Working through an antibody interface on a bacterial KOW domain-containing protein

The target, a KOW domain-containing protein from Bacteria (possibly one domain of it): MGFHYRFSRGDRVQIISGKHKGATGTVDANVFQRSVDFPKDHLPCHHVLLDNHLVITINVNQVEPLDEIVPYHRQRERRSHP
The starting binder, an antibody Fv with a heavy (VH) and a light (VL) chain: VH: QVQLVQSGAEVKKPGSSVKVSCKASGGTSRYNTISWVRQAPGQGLEWMGWIIVNFGIANYAQKFQGRVIITADESSNTAYMELNSLKSEDTAVYYCAKLDIIIILTPGGEREELYDIWGQGTMVTVSS VL: DIVLTQTPLSLPVSLGDQASISCRSSQSLDEDDDDIMLHWYLQKPGQSPKLLIYKVSNRASGVPDRFSGSGSGTDFTLKISRVEAEDLGVYFCSQANLNPPYTFGAGTKLELK

Backbone model:
């Protein structure tokens, strides 16, 4: 329930697994739905507004805080064009 | 049908600032993201940044970081783009646009909801 | 930043001709995701851009089937099988790979000979 939903609306996250691994985005909602990587199961998920204009439903275990994924203090994940 | 209506043309002096508005109306979706794209006369398109109106969270192209401020007023569904320290090369038509692709999962499979909505453009002329 | 290089920059045609426009990306767009965020727009004089093709090959709503898109990796192509007068204007490719900034090609002006 609340533990499964570690994020609130507006939180910045990075996708750490599945089709969209490496993408960054903003949590819009907490839902119990099918998702892009688990299309047959209703699971605890977030609606995430990805920085590339995609809006997806992603399982709660596939996201981490953006700052926790990047141990350096620079914003490397925000650079899609190295 | 979502529509984006922008504020009127502006003539500005170098070193000043401009703030262009973009009001969304007509059947807005829950995911209200607005991009800003400019086009200098006779030239191509240049993406400046975007904002999630719902949260006021903006991202900027590195070229404009520090000079552009993109904000929003969720209650009026209006986004704003402010460009500071204007130079003659900032003379351009400034567009707002909603360009989202929403992935929707149904029992019947995956489908996409596509947005391609552009404002009418706002001409900003920077001259002495 | 991902640079998109369009060729040709100007494409003179007669009505009824086939037309082909190339977009080359400075880095691969398809190694990380099945959704290649490479799009094509048409801008007619005095108008805002209009989406024609999204994700390489998908026609936007209302776009005639004489428009087709293809490509992978760094090389992408827009084709028009029989050019009509309403097709004249400037064509832009764009990319929205993983993270910003999004970038556009410089454009290809499709014009009458």
């Amino acid at each position: 329930m609340g533990f499964h939903y570690r994020f609130s609306r507006g939180d910045r996250v990075q996708i750490i697994s599945g089709k969209h691994k490496g993408a960054t985005g903003t949590v819009d909602a907490n839902v119990f739905q099918r998702s892009v990587d688990f299309p047959k199961d209703h699971l605890p998920c977030h609606h995430v507004l990805l920085d590339n204009h995609l809006v997806i439903t992603i399982n709660v275990n596939q996201v981490e805080p953006l700052d926790e994924i990047v141990p350096y203090h620079r914003q490397r994940e925000r650079r899609s064009h190295p | 049908q979502v529509q984006l209506v922008q504020s009127g043309a502006e003539v500005k002096k170098p070193g000043s600032s401009v703030k262009v508005s973009c009001k969304a109306s007509g059947g807005t979706s829950r995911y209200n993201t607005i991009s800003w794209v400019r086009q200098a006369p006779g030239q191509g398109l240049e993406w400046m940044g975007w904002i999630i109106v719902n949260f006021g969270i903006a991202n900027y192209a590195q070229k404009f970081q520090g000079r552009v401020i993109i904000t929003a007023d969720e209650s009026s569904n209006t986004a704003y783009m402010e460009l500071n320290s204007l130079k003659s090369e900032d003379t351009a038509v400034y567009y707002c646009a909603k360009l989202d692709i929403i992935i929707i999962l149904t029992p019947g499979g995956e489908r996409e909801e596509l947005y391609d909505i552009w404002g009418q453009g706002t001409m900003v002329t920077v001259s002495s | 930043d991902i640079v998109l290089t369009q060729t040709p920059l100007s494409l003179p045609v007669s009505l009824g001709d086939q037309a082909s426009i190339s977009c080359r990306s400075s880095q691969s767009l398809d190694e990380d995701d099945d959704d290649i965020m490479l799009h094509w727009y048409l801008q007619k004089p005095g108008q805002s851009p209009k989406l024609l093709i999204y994700k390489v090959s998908n026609r936007a709503s209302g776009v005639p089937d004489r428009f087709s898109g293809s490509g992978s990796g760094t090389d992408f192509t827009l084709k028009i099988s029989r050019v009509e007068a309403e097709d004249l204007g400037v064509y832009f490719c764009s990319q929205a790979n993983l993270n910003p900034p999004y970038t556009f090609g410089a454009g290809t002006k499709l014009e009458l000979k």

Residues are numbered sequentially along each chain, not by an antibody scheme. Every structure and every outcome here is computed, not measured: a model predicts the complex, and each call on binding rests on how it judges the interface.

The site is largely the target's strands, with the loops beside them. In the starting design, VH Ile101 and Ile103 in CDR-H3 pair backbone to backbone with the target's His53 and Val55, while their side chains lie against Leu54. VH Phe55 in CDR-H2 covers the target's Arg9, Gly10, Thr26 and Asp28, and VH Arg30 in CDR-H1 forms a salt bridge with Asp28. VL sits by the target's Ala23 and the Asp51-Asn52 loop. Each variant below changes the working design, meaning the best so far by prediction.

Take VL L98P. Leu98 sits in CDR-L3, with its side chain against the target's Ala23. Is the binder predicted to bind the target better with this edit?

Result: Yes, better by prediction, and L98P joins the working design. The pose shifts. Pro98 still touches Ala23, and its backbone now hydrogen-bonds to the target's Asn52. Next to it, the VL Asn99 side chain gains hydrogen bonds to the backbone of the target's Gly22 and Thr24. The likely reason is that these new polar contacts outweigh the loss of VH Ile57 on Gly10 and VL Tyr102 on Asp51.

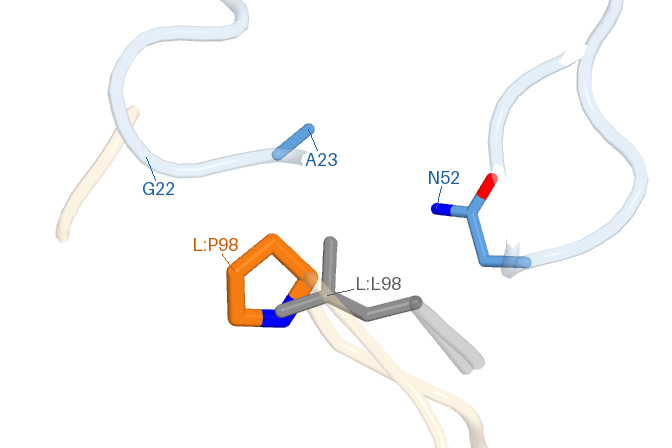
Close-up of VL L98P with the target's Gly22, Ala23 and Asn52; the old side chain is gray, the new one orange and the target's residues blue. Throughout, dashed lines are the polar contacts of just the one model drawn; the text counts only contacts that most of the models share.

Take VH I102V/VL P98N. Ile102, in CDR-H3, rests on the target's Val55; Pro98 has the contacts just described. Relative to the working design, would this pair be expected to raise or lower binding to the target?

Result: Lower it, most likely, and by a lot; the working design stands. The model finds no pose it trusts, so there are no new contacts to read. Valine is a slightly smaller greasy side chain and asparagine a polar one, but the pair does not show which edit does the harm.

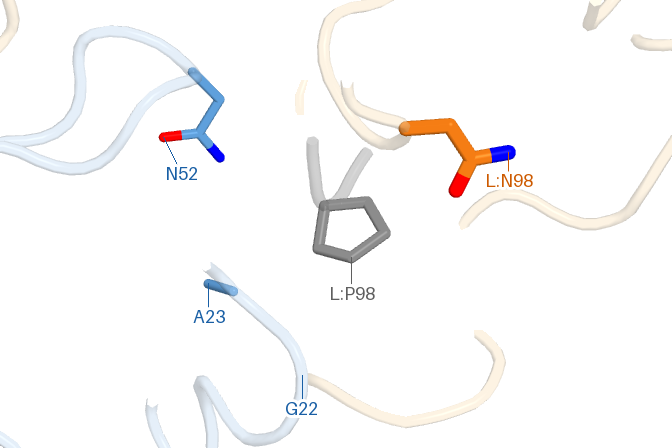
Close-up of VL P98N, laid onto the earlier design's pose, with the target's Gly22, Ala23 and Asn52.

Take VH L105F. Leu105, in CDR-H3, lies over the target's Arg34, Ser35 and Val36. Would the edit leave the binder predicted to bind the target any differently from the working design?

Result: Yes, more weakly by prediction, so the edit is dropped. Phe105 covers the same three residues. VH Tyr31 and Thr106 even gain hydrogen bonds, to the target's His47 and Arg34, while VH Pro107 comes away from Arg34. The contacts do not explain the drop; the larger ring may simply fit less well.

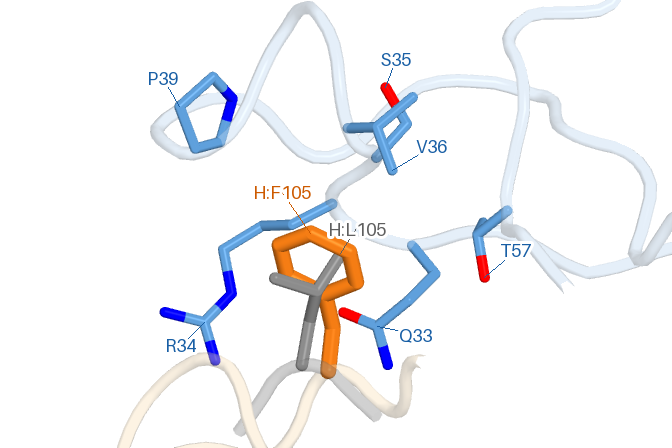
Close-up of VH L105F with the target's Gln33, Arg34, Ser35, Val36, Pro39 and Thr57.

Take VH I52V/VL A96I. Ile52, in CDR-H2, sits against the target's Thr26 and Leu49. Ala96, in CDR-L3, touches the target's Asn52 and hydrogen-bonds to it through its backbone. Is the binder predicted to bind the target better with both edits?

Result: No, worse by prediction; the working design is kept. Val52 hardly reaches Thr26 and Leu49, as expected of a shorter side chain. Ile96 still touches Asn52 but loses the backbone hydrogen bond. Either loss could matter, and the pair cannot separate them.

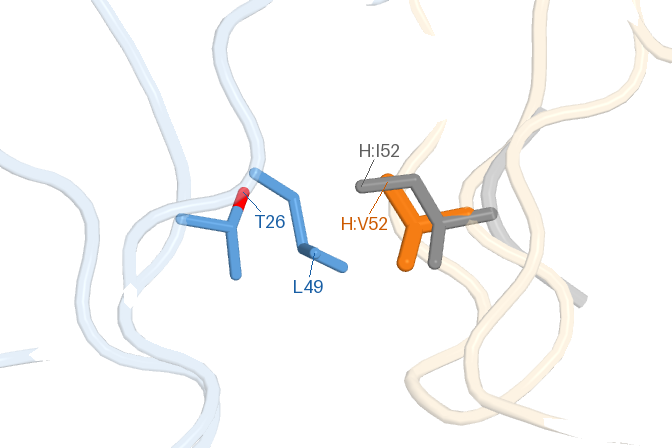
Close-up of VH I52V with the target's Thr26 and Leu49.

Take VH L99F/VL N99T. Leu99, in CDR-H3, lies on the target's His53. Asn99, in CDR-L3, hydrogen-bonds to Gly22 and Thr24 and touches Ala23. Relative to the working design, would these edits be expected to raise or lower binding to the target?

Result: Lower it, most likely, and far; nothing carries forward. No dependable pose emerges. Threonine lacks asparagine's amide, which may cost the hydrogen bonds at Gly22 and Thr24, but the phenylalanine could equally be at fault.

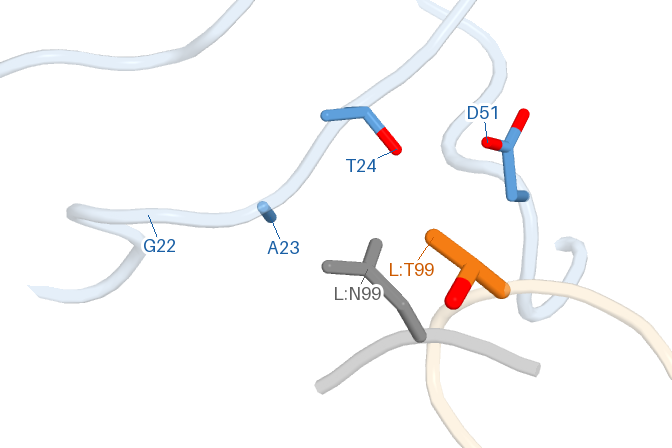
Close-up of VL N99T with the target's Gly22, Ala23, Thr24 and Asp51.

Take VH A58V/VL P98W. Ala58, in CDR-H2, has no steady contact with the target; Pro98 touches Ala23 and hydrogen-bonds through its backbone to Asn52. Would this pair leave the binder predicted to bind the target any differently from the working design?

Result: Yes, far more weakly by prediction, and the working design is unchanged. Again the model cannot place the binder with confidence. Tryptophan is much bulkier than proline and may not fit beside Ala23, though the valine is not cleared.

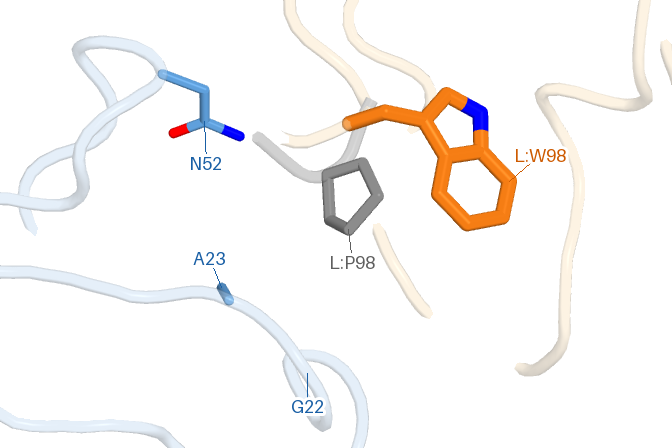
Close-up of VL P98W, laid onto the earlier design's pose, with the target's Gly22, Ala23 and Asn52.

Take VL A96R by itself. Ala96 touches the target's Asn52 and hydrogen-bonds to it through its backbone. Is the binder predicted to bind the target better with this edit?

Result: No, much worse by prediction, so alanine stays. The pose shifts, and Arg96 touches Asn52 without the backbone hydrogen bond. VL Pro98 and Asn99 also leave Ala23. The lost hydrogen bond is a plausible cause, since the long charged side chain makes no polar contact to replace it.

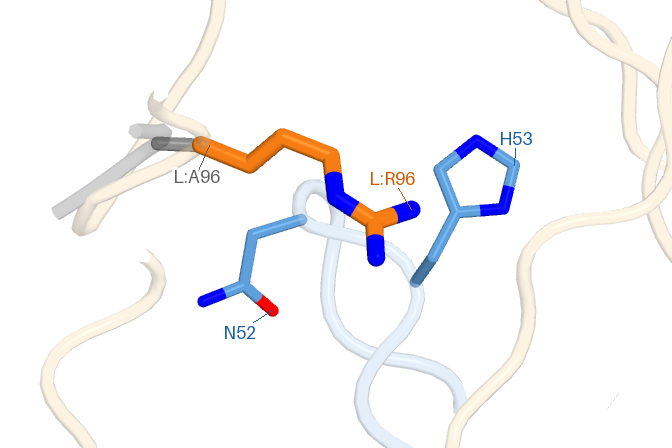
Close-up of VL A96R with the target's Asn52 and His53.

Take VH I104N. Ile104 is in CDR-H3 but has no steady contact with the target. Relative to the working design, would the edit be expected to raise or lower binding to the target?

Result: Lower it, most likely; the isoleucine is retained. The pose shifts. Asn104 now touches the target's Val55, but VH Ile103 loses Ile56 and VH Leu105 loses Arg34. A polar side chain against greasy Val55 looks like a poor exchange for those contacts.

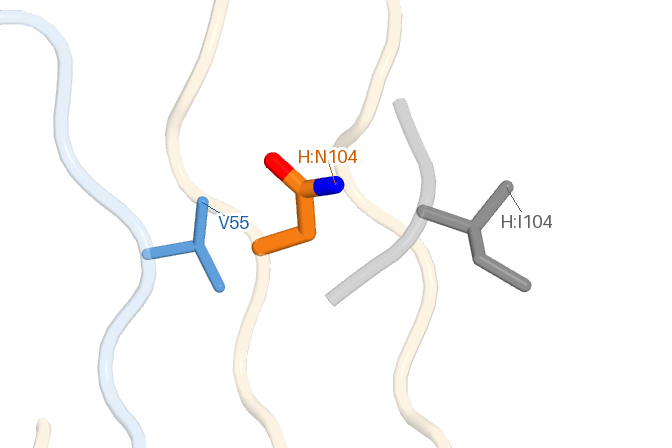
Close-up of VH I104N, the old binder laid onto the new pose, with the target's Val55.

Take VH Y31F/G56A. Tyr31, in CDR-H1, lies against the target's Leu49 and Val55; Gly56, in CDR-H2, has no steady contact. Would these edits leave the binder predicted to bind the target any differently from the working design?

Result: Yes, far more weakly by prediction, and neither edit is kept. The model offers no reliable pose. Phenylalanine keeps the aromatic ring and loses only the hydroxyl, while alanine adds a methyl group. The contacts do not say why so modest a pair does such damage.

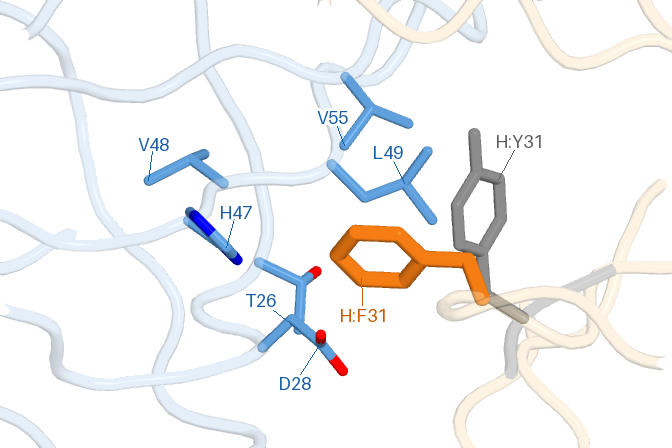
Close-up of VH Y31F with the target's Thr26, Asp28, His47, Val48, Leu49 and Val55.

Take VH G109S/D116N. Both residues are in CDR-H3, and neither has a steady contact with the target. Is the binder predicted to bind the target better with them changed?

Result: No, worse by prediction; the working design holds. The new side chains do not touch the target either, yet the pose shifts. VH Pro107 gains contacts with the target's Arg34, Ser35 and Pro39, while VH Ser35 loses its hydrogen bond to His53 and VH Ile101 loses its pairing with His53 and its place on Leu54. The loop contacts probably do not repay those losses at the strand.

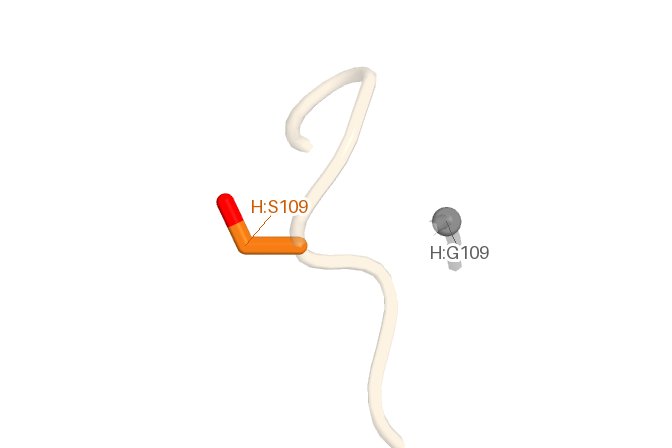
Close-up of VH G109S, the old binder laid onto the new pose, with no target residue near enough to be drawn.

Take VH L99Y/VL D35E. Leu99 lies on the target's His53; Asp35, in CDR-L1, touches His20 and Leu54. Relative to the working design, would this pair be expected to raise or lower binding to the target?

Result: Lower it, most likely, and by a wide margin; both old residues remain. No trustworthy pose results. Glutamate keeps the negative charge on a longer side chain, and tyrosine brings a polar ring, but nothing here tells their effects apart.

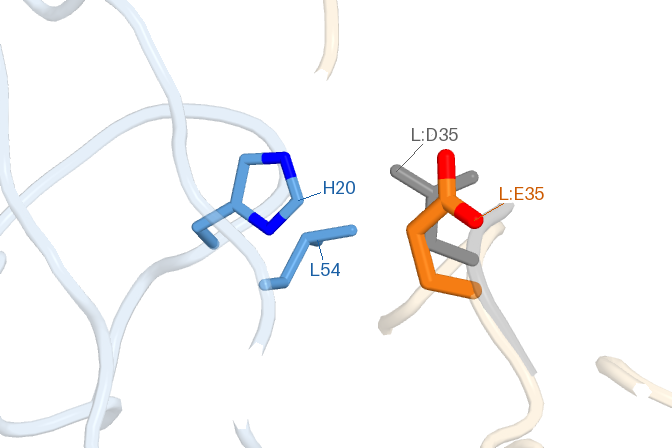
Close-up of VL D35E with the target's His20 and Leu54.

Take VH F55L/I101R. Phe55 covers the target's Arg9, Gly10 and Thr26. Ile101 pairs through its backbone with His53 and Val55 and rests its side chain on Leu54. Would these edits leave the binder predicted to bind the target any differently from the working design?

Result: Yes, far more weakly by prediction, so both are discarded. The model cannot settle the complex. Arginine would put a charge where a greasy side chain meets Leu54, a likely problem, but the loss of the aromatic ring may contribute too.

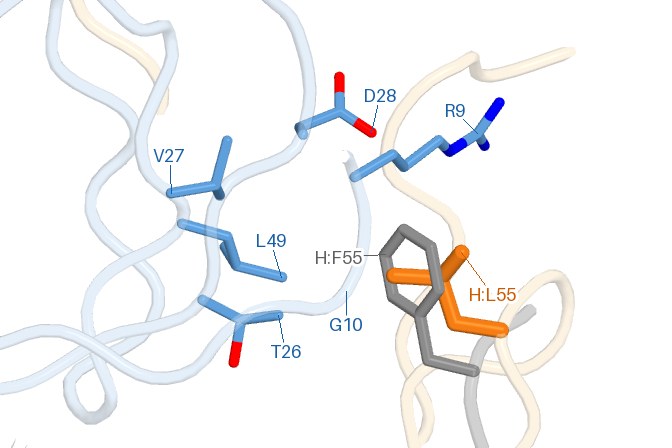
Close-up of VH F55L with the target's Arg9, Gly10, Thr26, Val27, Asp28 and Leu49.

Take VH F55P, a single change to the same Phe55 and its contacts with Arg9, Gly10 and Thr26. Is the binder predicted to bind the target better with proline there?

Result: No, much worse by prediction, and phenylalanine stays. There is again no confident placement. With one edit, the fall belongs to this position: proline is smaller and not aromatic, so it probably cannot cover the same patch.

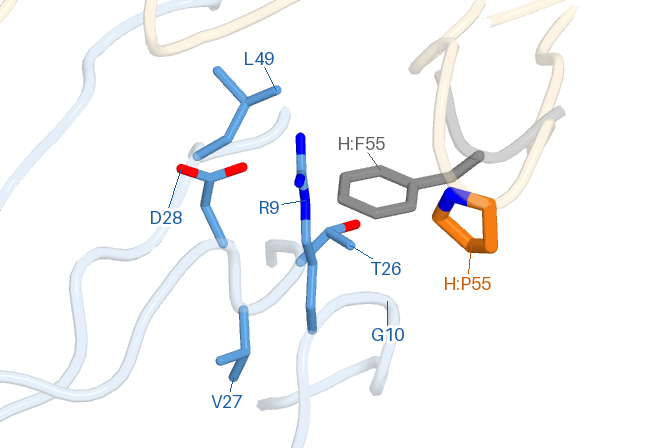
Close-up of VH F55P with the target's Arg9, Gly10, Thr26, Val27, Asp28 and Leu49.

Take VH T33A. Thr33, in CDR-H1, lies on the target's His53. Relative to the working design, would the edit be expected to raise or lower binding to the target?

Result: Lower it, most likely, and steeply; threonine is kept. No pose can be relied on. Alanine is smaller and has no hydroxyl, so contact with His53 probably shrinks, though that alone hardly accounts for so large a fall.

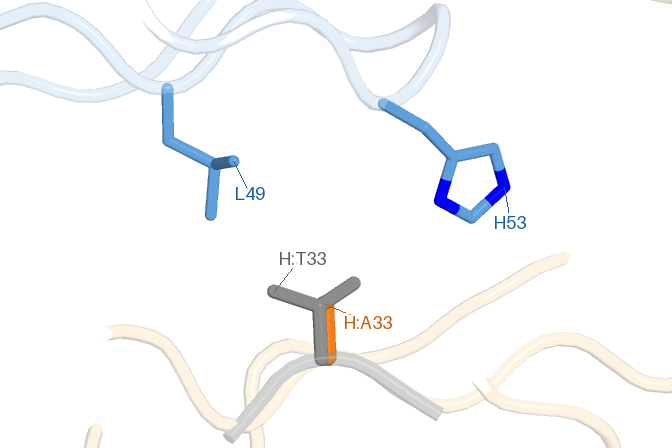
Close-up of VH T33A with the target's Leu49 and His53.

Take VL D32P. Asp32, in CDR-L1, only just reaches the target's Lys19. Would the edit leave the binder predicted to bind the target any differently from the working design?

Result: Yes, far more weakly by prediction, and aspartate stays. The predicted complex is not dependable. Proline removes a negative charge close to a positive lysine, which may hurt, but so slight a contact does not explain the size of the effect.

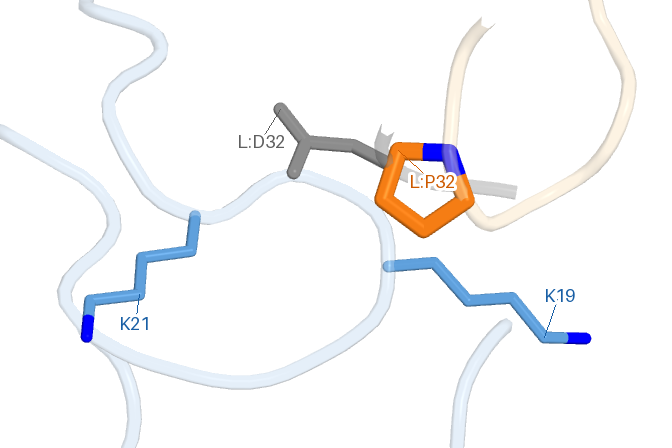
Close-up of VL D32P with the target's Lys19 and Lys21.

Take VH L99W/VL A96R. Leu99 lies on the target's His53; Ala96 touches Asn52 and hydrogen-bonds to it through its backbone. Is the binder predicted to bind the target better with both edits?

Result: Yes, better by prediction, and both join the working design. Trp99 stays on His53. Arg96 keeps the backbone hydrogen bond to Asn52, and its side chain adds one to Asn52's backbone. VL Asp35 gains a salt bridge with Lys19. Pro98 and Asn99 leave Ala23, as they do with A96R alone, so that loss seems tolerable. Arginine alone fares far worse, so here it appears to need the tryptophan; tryptophan alone is untested.

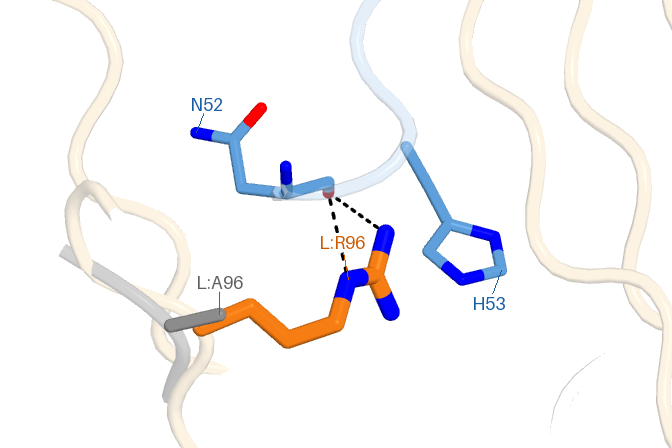
Close-up of VL A96R with the target's Asn52 and His53.

Take VH I104N/VL N99T. Ile104 has no steady contact with the target; Asn99 hydrogen-bonds to Gly22 and Thr24. Relative to the working design, would this pair be expected to raise or lower binding to the target?

Result: Lower it, most likely, and by a lot; the working design stays. Thr99 makes no steady contact, and neither does Asn104. VH Ser35 loses its hydrogen bond to His53 and VH Trp50 its bond to Asp51's backbone. The missing asparagine hydrogen bonds are a likely part of the cause, but the edits are not separated.

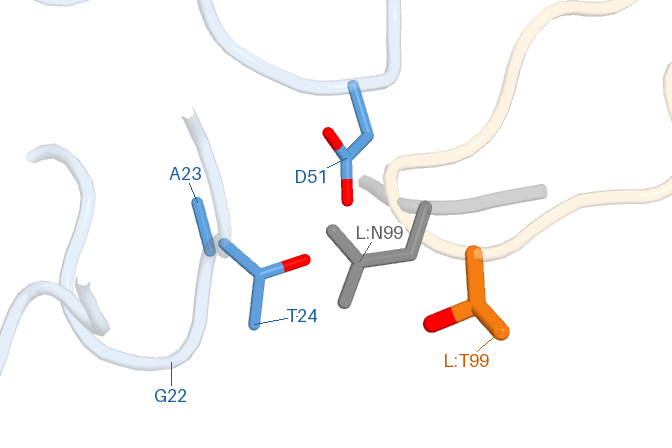
Close-up of VL N99T with the target's Gly22, Ala23, Thr24 and Asp51.

The overall best is therefore the start with VL L98P, VH L99W and VL A96R, predicted to bind far better than the start, with moderate confidence in its interface: VH: QVQLVQSGAEVKKPGSSVKVSCKASGGTSRYNTISWVRQAPGQGLEWMGWIIVNFGIANYAQKFQGRVIITADESSNTAYMELNSLKSEDTAVYYCAKWDIIIILTPGGEREELYDIWGQGTMVTVSS VL: DIVLTQTPLSLPVSLGDQASISCRSSQSLDEDDDDIMLHWYLQKPGQSPKLLIYKVSNRASGVPDRFSGSGSGTDFTLKISRVEAEDLGVYFCSQRNPNPPYTFGAGTKLELK

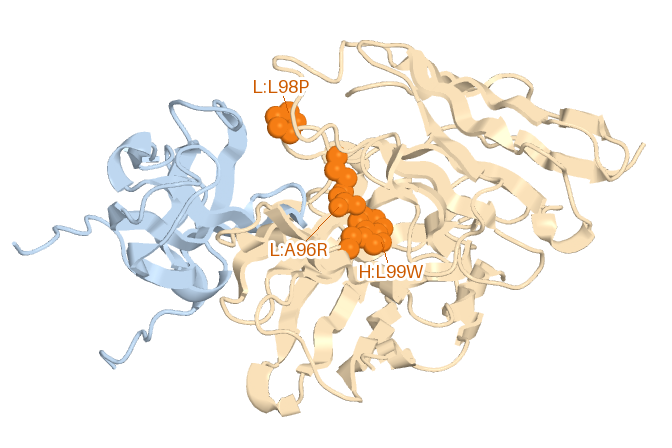
The whole final complex, target pale blue and binder pale orange, with the side chains that differ from the start as orange spheres.

What does this target want from a binder? The predictions favor a greasy CDR-H3 along the target's strand from His53 to Ile56, with isoleucines at VH 101 to 103 and leucine at VH 105, where phenylalanine does worse. Polar asparagine at VH 104 is best avoided. VH 55 wants a large aromatic side chain over Arg9, Gly10 and Thr26: proline fails alone, and leucine fails in company with I101R. VH 33 favors threonine over alanine.

On the light chain, the predictions favor proline at VL 98 and asparagine at VL 99, whose side chain reaches the backbone of Gly22 and Thr24; threonine there fails twice, each time with another edit. Arginine at VL 96 looks useful only with tryptophan at VH 99, where phenylalanine and tyrosine fail in other pairs. Near the target's Lys19, negative charge suits VL 35, and proline should be kept out of VL 32. Finally, residues that never touch the target still deserve care, since changing them can shift the whole predicted pose.